Student: What surface of the target does this antibody Fv cover?

Tutor: The target is a DUF1798 family protein from Bacillaceae. The Fv covers a mostly helical face and its adjoining loops, where charged, polar and hydrophobic side chains mingle. All structures and outcomes here are predictions, and real binding may differ.

Student: Here is the target sequence: MDKSFILEQTKKLIEYNHRADEIFEQVKAEGKERDFYSEVKPFADDVHLLAREWAEAVKSWMKVESLSYLYPLQVDQAADNISNVAIQAFYPKTSLSRFKSHVQSVEFTLQNILREAERKLK

And here is the starting Fv: VH: EVQLQQSGPELVKPGASVKISCKASGYTFTDYYMNWVKQSPEKSLEWIGEMDPDNGQATYNQNFKAKATLTVDQSSSTAYMQLKSLTSEDSAVYYCARDGDDALGFAVTAIGVWGTGTTVTVSS VL: DIQMTQSPASLSASVGATVTITCRTSENIYILLAWYQQRQGKSPQLLVYARKNLADGVPSRFSGSGSGTQYSLKINSLQSEDVARYYCQHNINSRLTFGGGTQLEIK

How do we refer to their residues?

Tutor: H: and L: mark the binder's heavy and light chains, and target residues have no prefix. Numbering is sequential along each chain, with no antibody scheme. Each variant is built on, and compared with, the best design so far, called the parent.

Student: What does H:F106→H do in CDR-H3?

Tutor: It scores above the starting design and becomes the parent. The phenylalanine rests against N84, whereas histidine forms a hydrogen bond with it. A ring with polar nitrogens probably suits that amide better than a purely hydrophobic one.

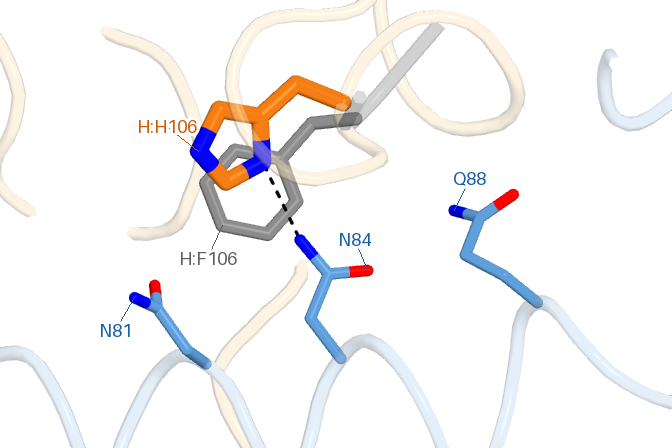
H:F106→H near N81, N84 and Q88, with the old side chain gray, the new one orange and target residues blue. In every panel, a dashed line is a polar contact in that particular model; the text follows the consensus of the predictions, so the two can differ.

Student: What about H:D102→P + H:L104→D in the same loop?

Tutor: The calculation strongly disfavors the pair. Proline keeps the aspartate's contact with R98 and adds a backbone hydrogen bond to H102. However, H:D104 loses the leucine's packing and backbone bond with H102, and H:G105 trades its bond to Q88 for one to N84. This variant alone cannot separate the two mutations.

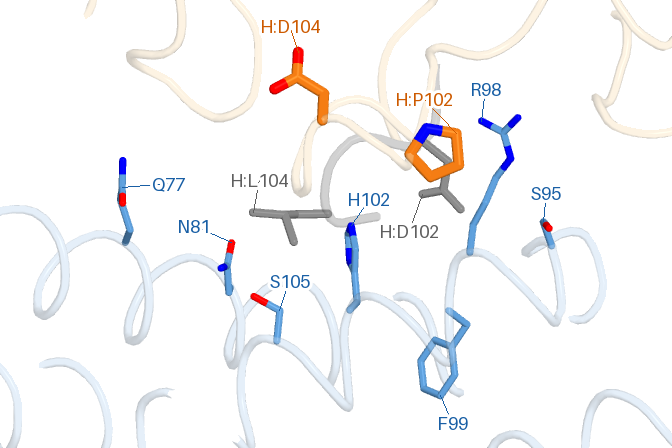
H:D102→P + H:L104→D, with target residues including R98 and H102.

Student: And H:D102→Q + L:E27→V?

Tutor: That scores below the parent. Glutamine lets go of R98. In CDR-L1, the glutamate lies against Y37 and hydrogen-bonds to it, while valine, lacking a polar group, only grazes F36 and Y37. Either loss could matter.

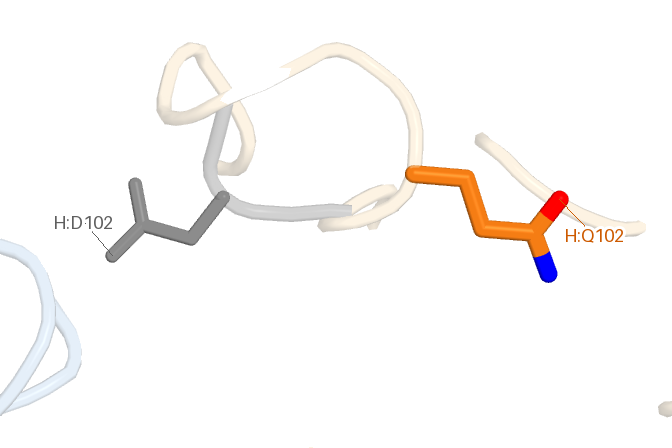
H:D102→Q, with the old binder overlaid on the new pose.

Student: How does L:N91→Y fare in CDR-L3?

Tutor: It falls far below the parent. The asparagine only brushes K93, and tyrosine finds no lasting partner. Nearby, L:L32 loses N84 and L:N93 loses F36, while CDR-H3 contacts rearrange. The bulky ring may disturb its neighbors.

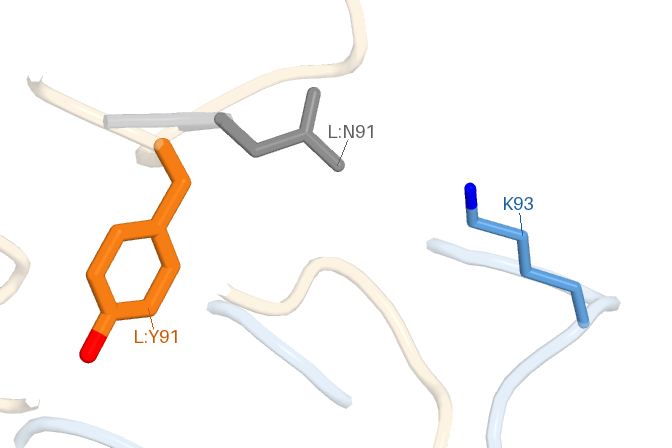
L:N91→Y, shown with K93.

Student: What happens with H:Y33→E + L:Y30→F?

Tutor: The variant is heavily disfavored. In CDR-H1, glutamate keeps the tyrosine's contact with K93 and adds a salt bridge, but it sits near the target's like-charged E33, and H:E50 loses its own bridge to K93. In CDR-L1, phenylalanine still lies against A44, D45, H48 and I87 but lacks the hydroxyl that bonds to D45. Repulsion and the missing bond are both plausible costs.

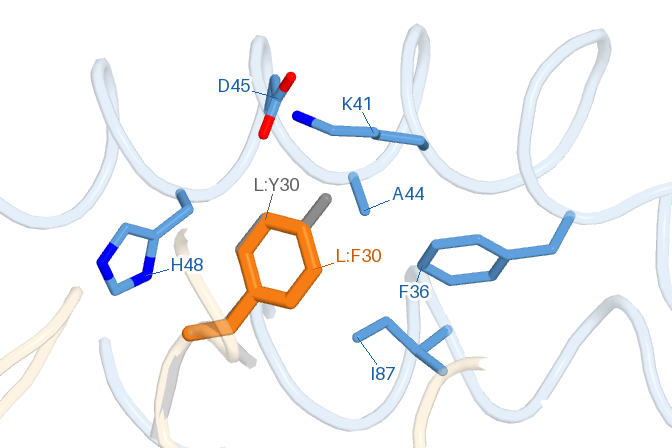
L:Y30→F among A44, D45, H48 and I87.

Student: What of H:D102→E + L:L32→H?

Tutor: It scores far below the parent. There, H:D102 touches R98, and L:L32 in CDR-L1 nestles against N84 and I87. The variant cannot be placed reliably on the target, so it offers no contacts that explain the drop.

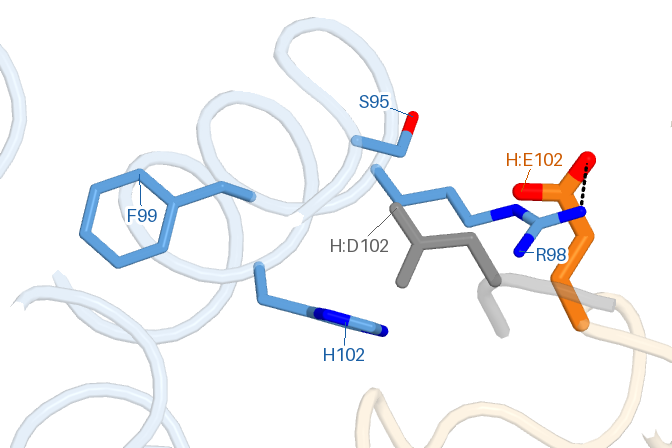
H:D102→E, shown with S95, R98, F99 and H102.

Student: And L:Y30→V alone?

Tutor: The calculation disfavors it by a wide margin. Valine contacts F36, K41 and A44, giving up H48, I87 and the hydrogen bond to D45. The Fv shifts, and although L:N28 picks up D45, the bridge from H:E50 to K93 breaks. The tyrosine's reach and hydroxyl seem to help seat the binder.

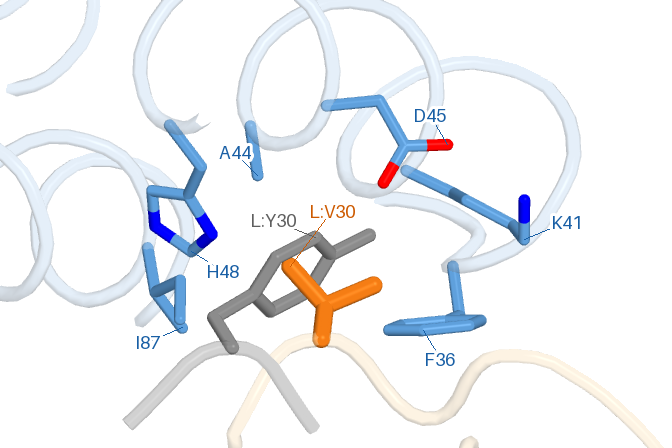
L:Y30→V with F36, K41, A44, D45, H48 and I87.

Student: What does H:D102→P do by itself?

Tutor: It scores below the parent. The binder moves, and proline leaves R98 to skim K93, T94 and S95. Both H:E50 and H:D99 lose their salt bridges to K93, though H:D52 gains one. Proline's restricted backbone may redirect the loop.

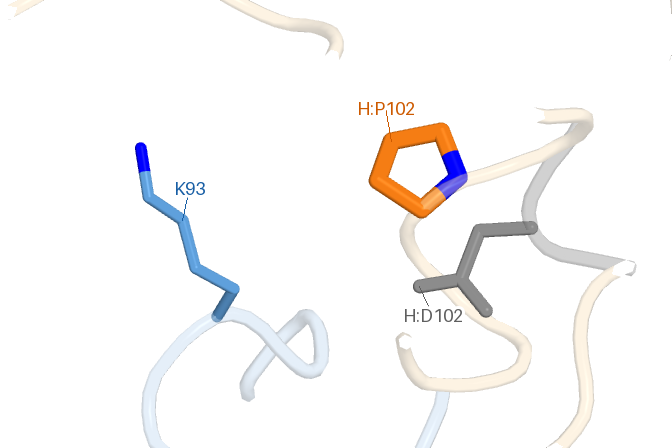
H:D102→P near K93, with the old binder overlaid on the new pose.

Student: How about L:Y30→S + L:R51→H?

Tutor: That pair is disfavored. Serine keeps a hydrogen bond to D45 and touches F36, but the ring's broad packing is gone. In CDR-L2, histidine, shorter than arginine and mostly neutral, loses the salt bridge to D80. The binder also shifts, and either mutation could be responsible.

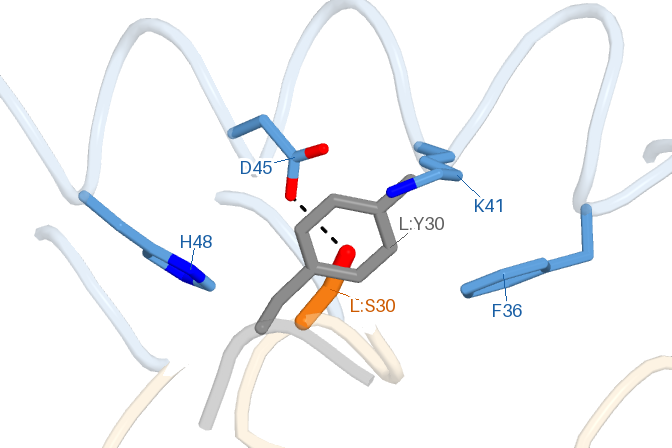
L:Y30→S with F36, K41, D45 and H48, the old binder overlaid on the new pose.

Student: And H:A103→V?

Tutor: It scores about level with the parent, which is kept. Alanine makes only glancing contact with H102, and valine with R98 and H102. Neither side chain appears to contribute much.

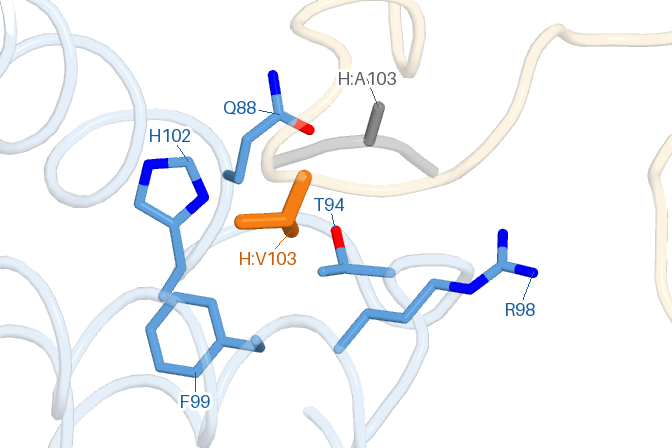
H:A103→V near R98 and H102, with the old binder overlaid on the new pose.

Student: What comes of H:G105→R?

Tutor: The calculation disfavors it. The glycine backbone hydrogen-bonds to Q88 and H102, whereas arginine holds no stable contact. A side chain here probably hinders the backbone's close approach.

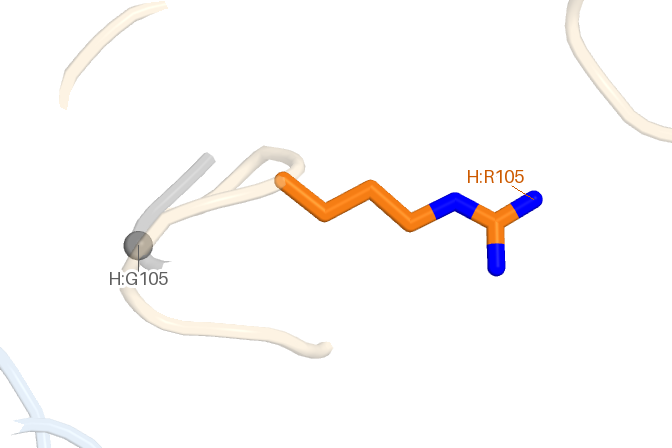
H:G105→R, with the old binder overlaid on the new pose.

Student: And H:D99→N + H:G105→E?

Tutor: This variant scores below the parent too. Neutral asparagine gives up the salt bridge to K93, and glutamate merely brushes N84 and H102, without the glycine's backbone bonds. K93 also switches from H:E50 to H:D52. The cost cannot be assigned to one mutation.

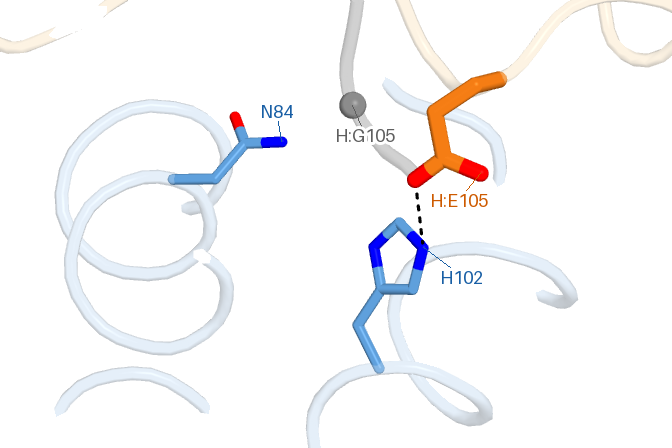
H:G105→E near N84 and H102, with the old binder overlaid on the new pose.

Student: What about H:L104→D alone?

Tutor: It is disfavored. Aspartate retains the backbone bond to H102 but loses the leucine's packing against it, and H:G105 loses its bond to Q88. In this pose, a short charged side chain seems a poorer partner for the histidine ring.

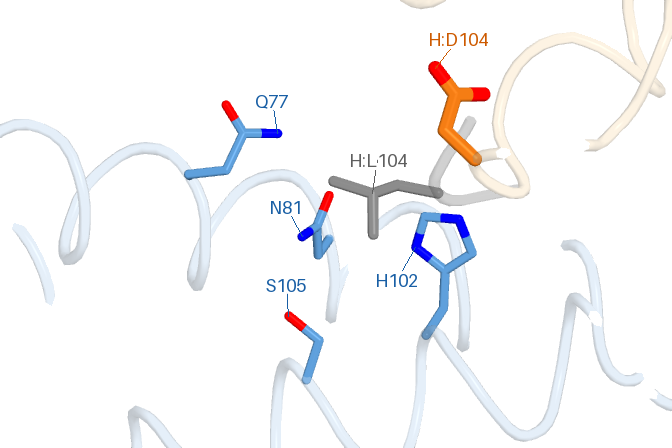
H:L104→D with Q77, N81, H102 and S105.

Student: And H:L104→D + L:N53→Y?

Tutor: The pair scores far above the parent, and both mutations are carried forward. In CDR-L2, asparagine hardly reaches Q77, while tyrosine lies against Q77 and D80 and hydrogen-bonds to D80. H:D104 loses the leucine's hold on H102. The binder shifts, bringing H:D31 into hydrogen bonds with S95 and H:Y33 against P92, while H:D99 releases K93 and H:G105 releases Q88.

Because H:L104→D alone is disfavored, the gain points to the tyrosine, whose ring and hydroxyl can span a gap that asparagine cannot. Whether it needs the aspartate alongside it is unknown.

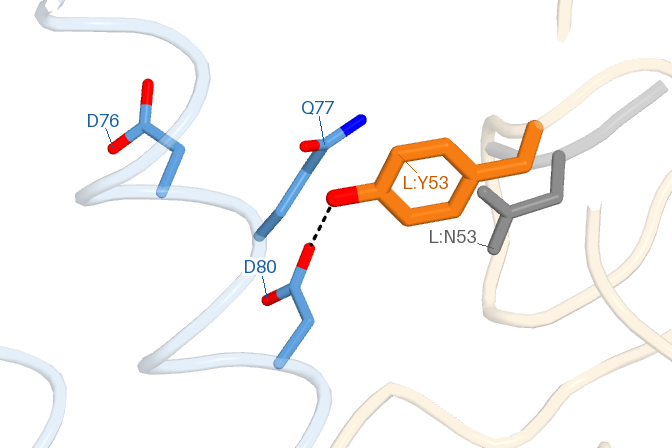
L:N53→Y with D76, Q77 and D80.

Student: What does L:Y30→P + L:I31→L do?

Tutor: It lands far below the new parent. Proline removes the aromatic ring and the hydroxyl that bonds to D45, and leucine reshapes a side chain that rests on H48 and D80. The variant's placement is too uncertain to show what replaces those contacts.

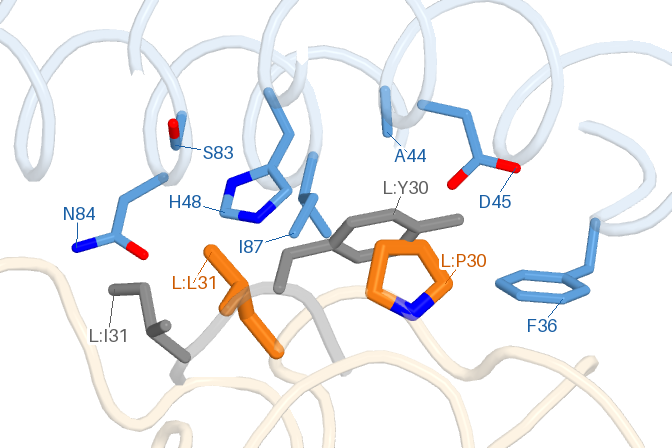
L:Y30→P + L:I31→L, with target residues including D45, H48 and I87.

Student: How about H:H106→F + H:A107→P?

Tutor: The calculation strongly disfavors it. The parent's H:H106 now leans on H102, while the restored phenylalanine meets N81. Proline touches H102 but loses the alanine's backbone bonds to N84 and Q88, and CDR-H1 loses contacts with S95 and P92. Proline's rigidity and missing amide hydrogen could explain this, but its effect is not isolated.

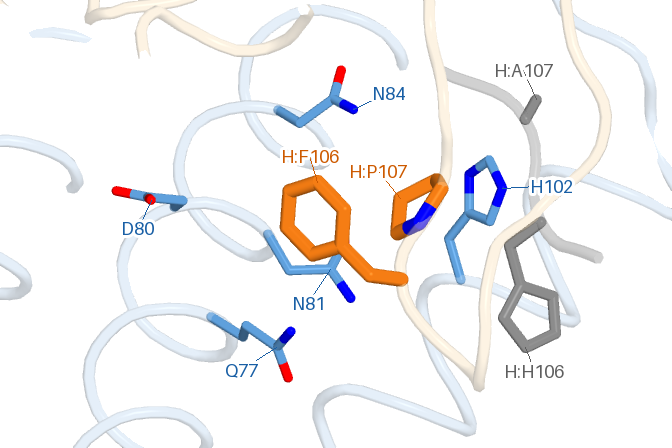
H:H106→F + H:A107→P near N81, N84 and H102, with the old binder overlaid on the new pose.

Student: Which design comes out best overall?

Tutor: The one carrying H:L104→D + H:F106→H + L:N53→Y. It scores far above the start, and its interface is predicted with confidence.

Its sequence is: VH: EVQLQQSGPELVKPGASVKISCKASGYTFTDYYMNWVKQSPEKSLEWIGEMDPDNGQATYNQNFKAKATLTVDQSSSTAYMQLKSLTSEDSAVYYCARDGDDADGHAVTAIGVWGTGTTVTVSS VL: DIQMTQSPASLSASVGATVTITCRTSENIYILLAWYQQRQGKSPQLLVYARKYLADGVPSRFSGSGSGTQYSLKINSLQSEDVARYYCQHNINSRLTFGGGTQLEIK

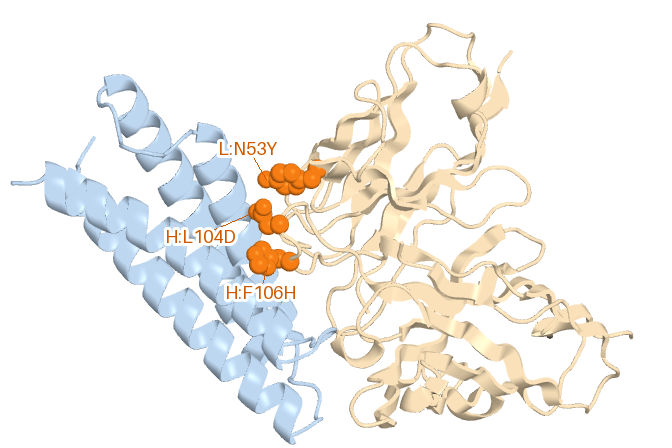
The final complex, with the target pale blue, the binder pale orange and side chains that differ from the start as orange spheres.

Student: So what does this target want from a binder?

Tutor: The predictions favor tyrosines that pack against a helix while hydrogen-bonding to an aspartate: L:Y30 at D45 and L:Y53 at D80, where L:R51 adds a positive charge. Hydrophobic L:L32 and L:I92 cover I87, and L:I92 also meets F36 and Y91.

On the heavy chain, acidic side chains meet basic ones, H:E50 at K93 and H:D101 at R98, while H:D31 and H:Y33 hold the loop from P92 to S95. N84 and Q88 take hydrogen bonds from H:T109 and the H:A107 backbone. Several of these roles rest on modeled contacts alone. Within CDR-H3, the calculation prefers H:D102, the small H:G105 and the polar ring of H:H106, although their single-mutation comparisons precede the final shift in pose.

The predictions argue against shrinking L:Y30, putting a bulky ring at L:N91, stiffening H:D102 with proline or giving H:G105 a long charged side chain. More tentatively, since the evidence comes from pairs, they disfavor proline at H:A107 and an extra acidic group near the target's E33.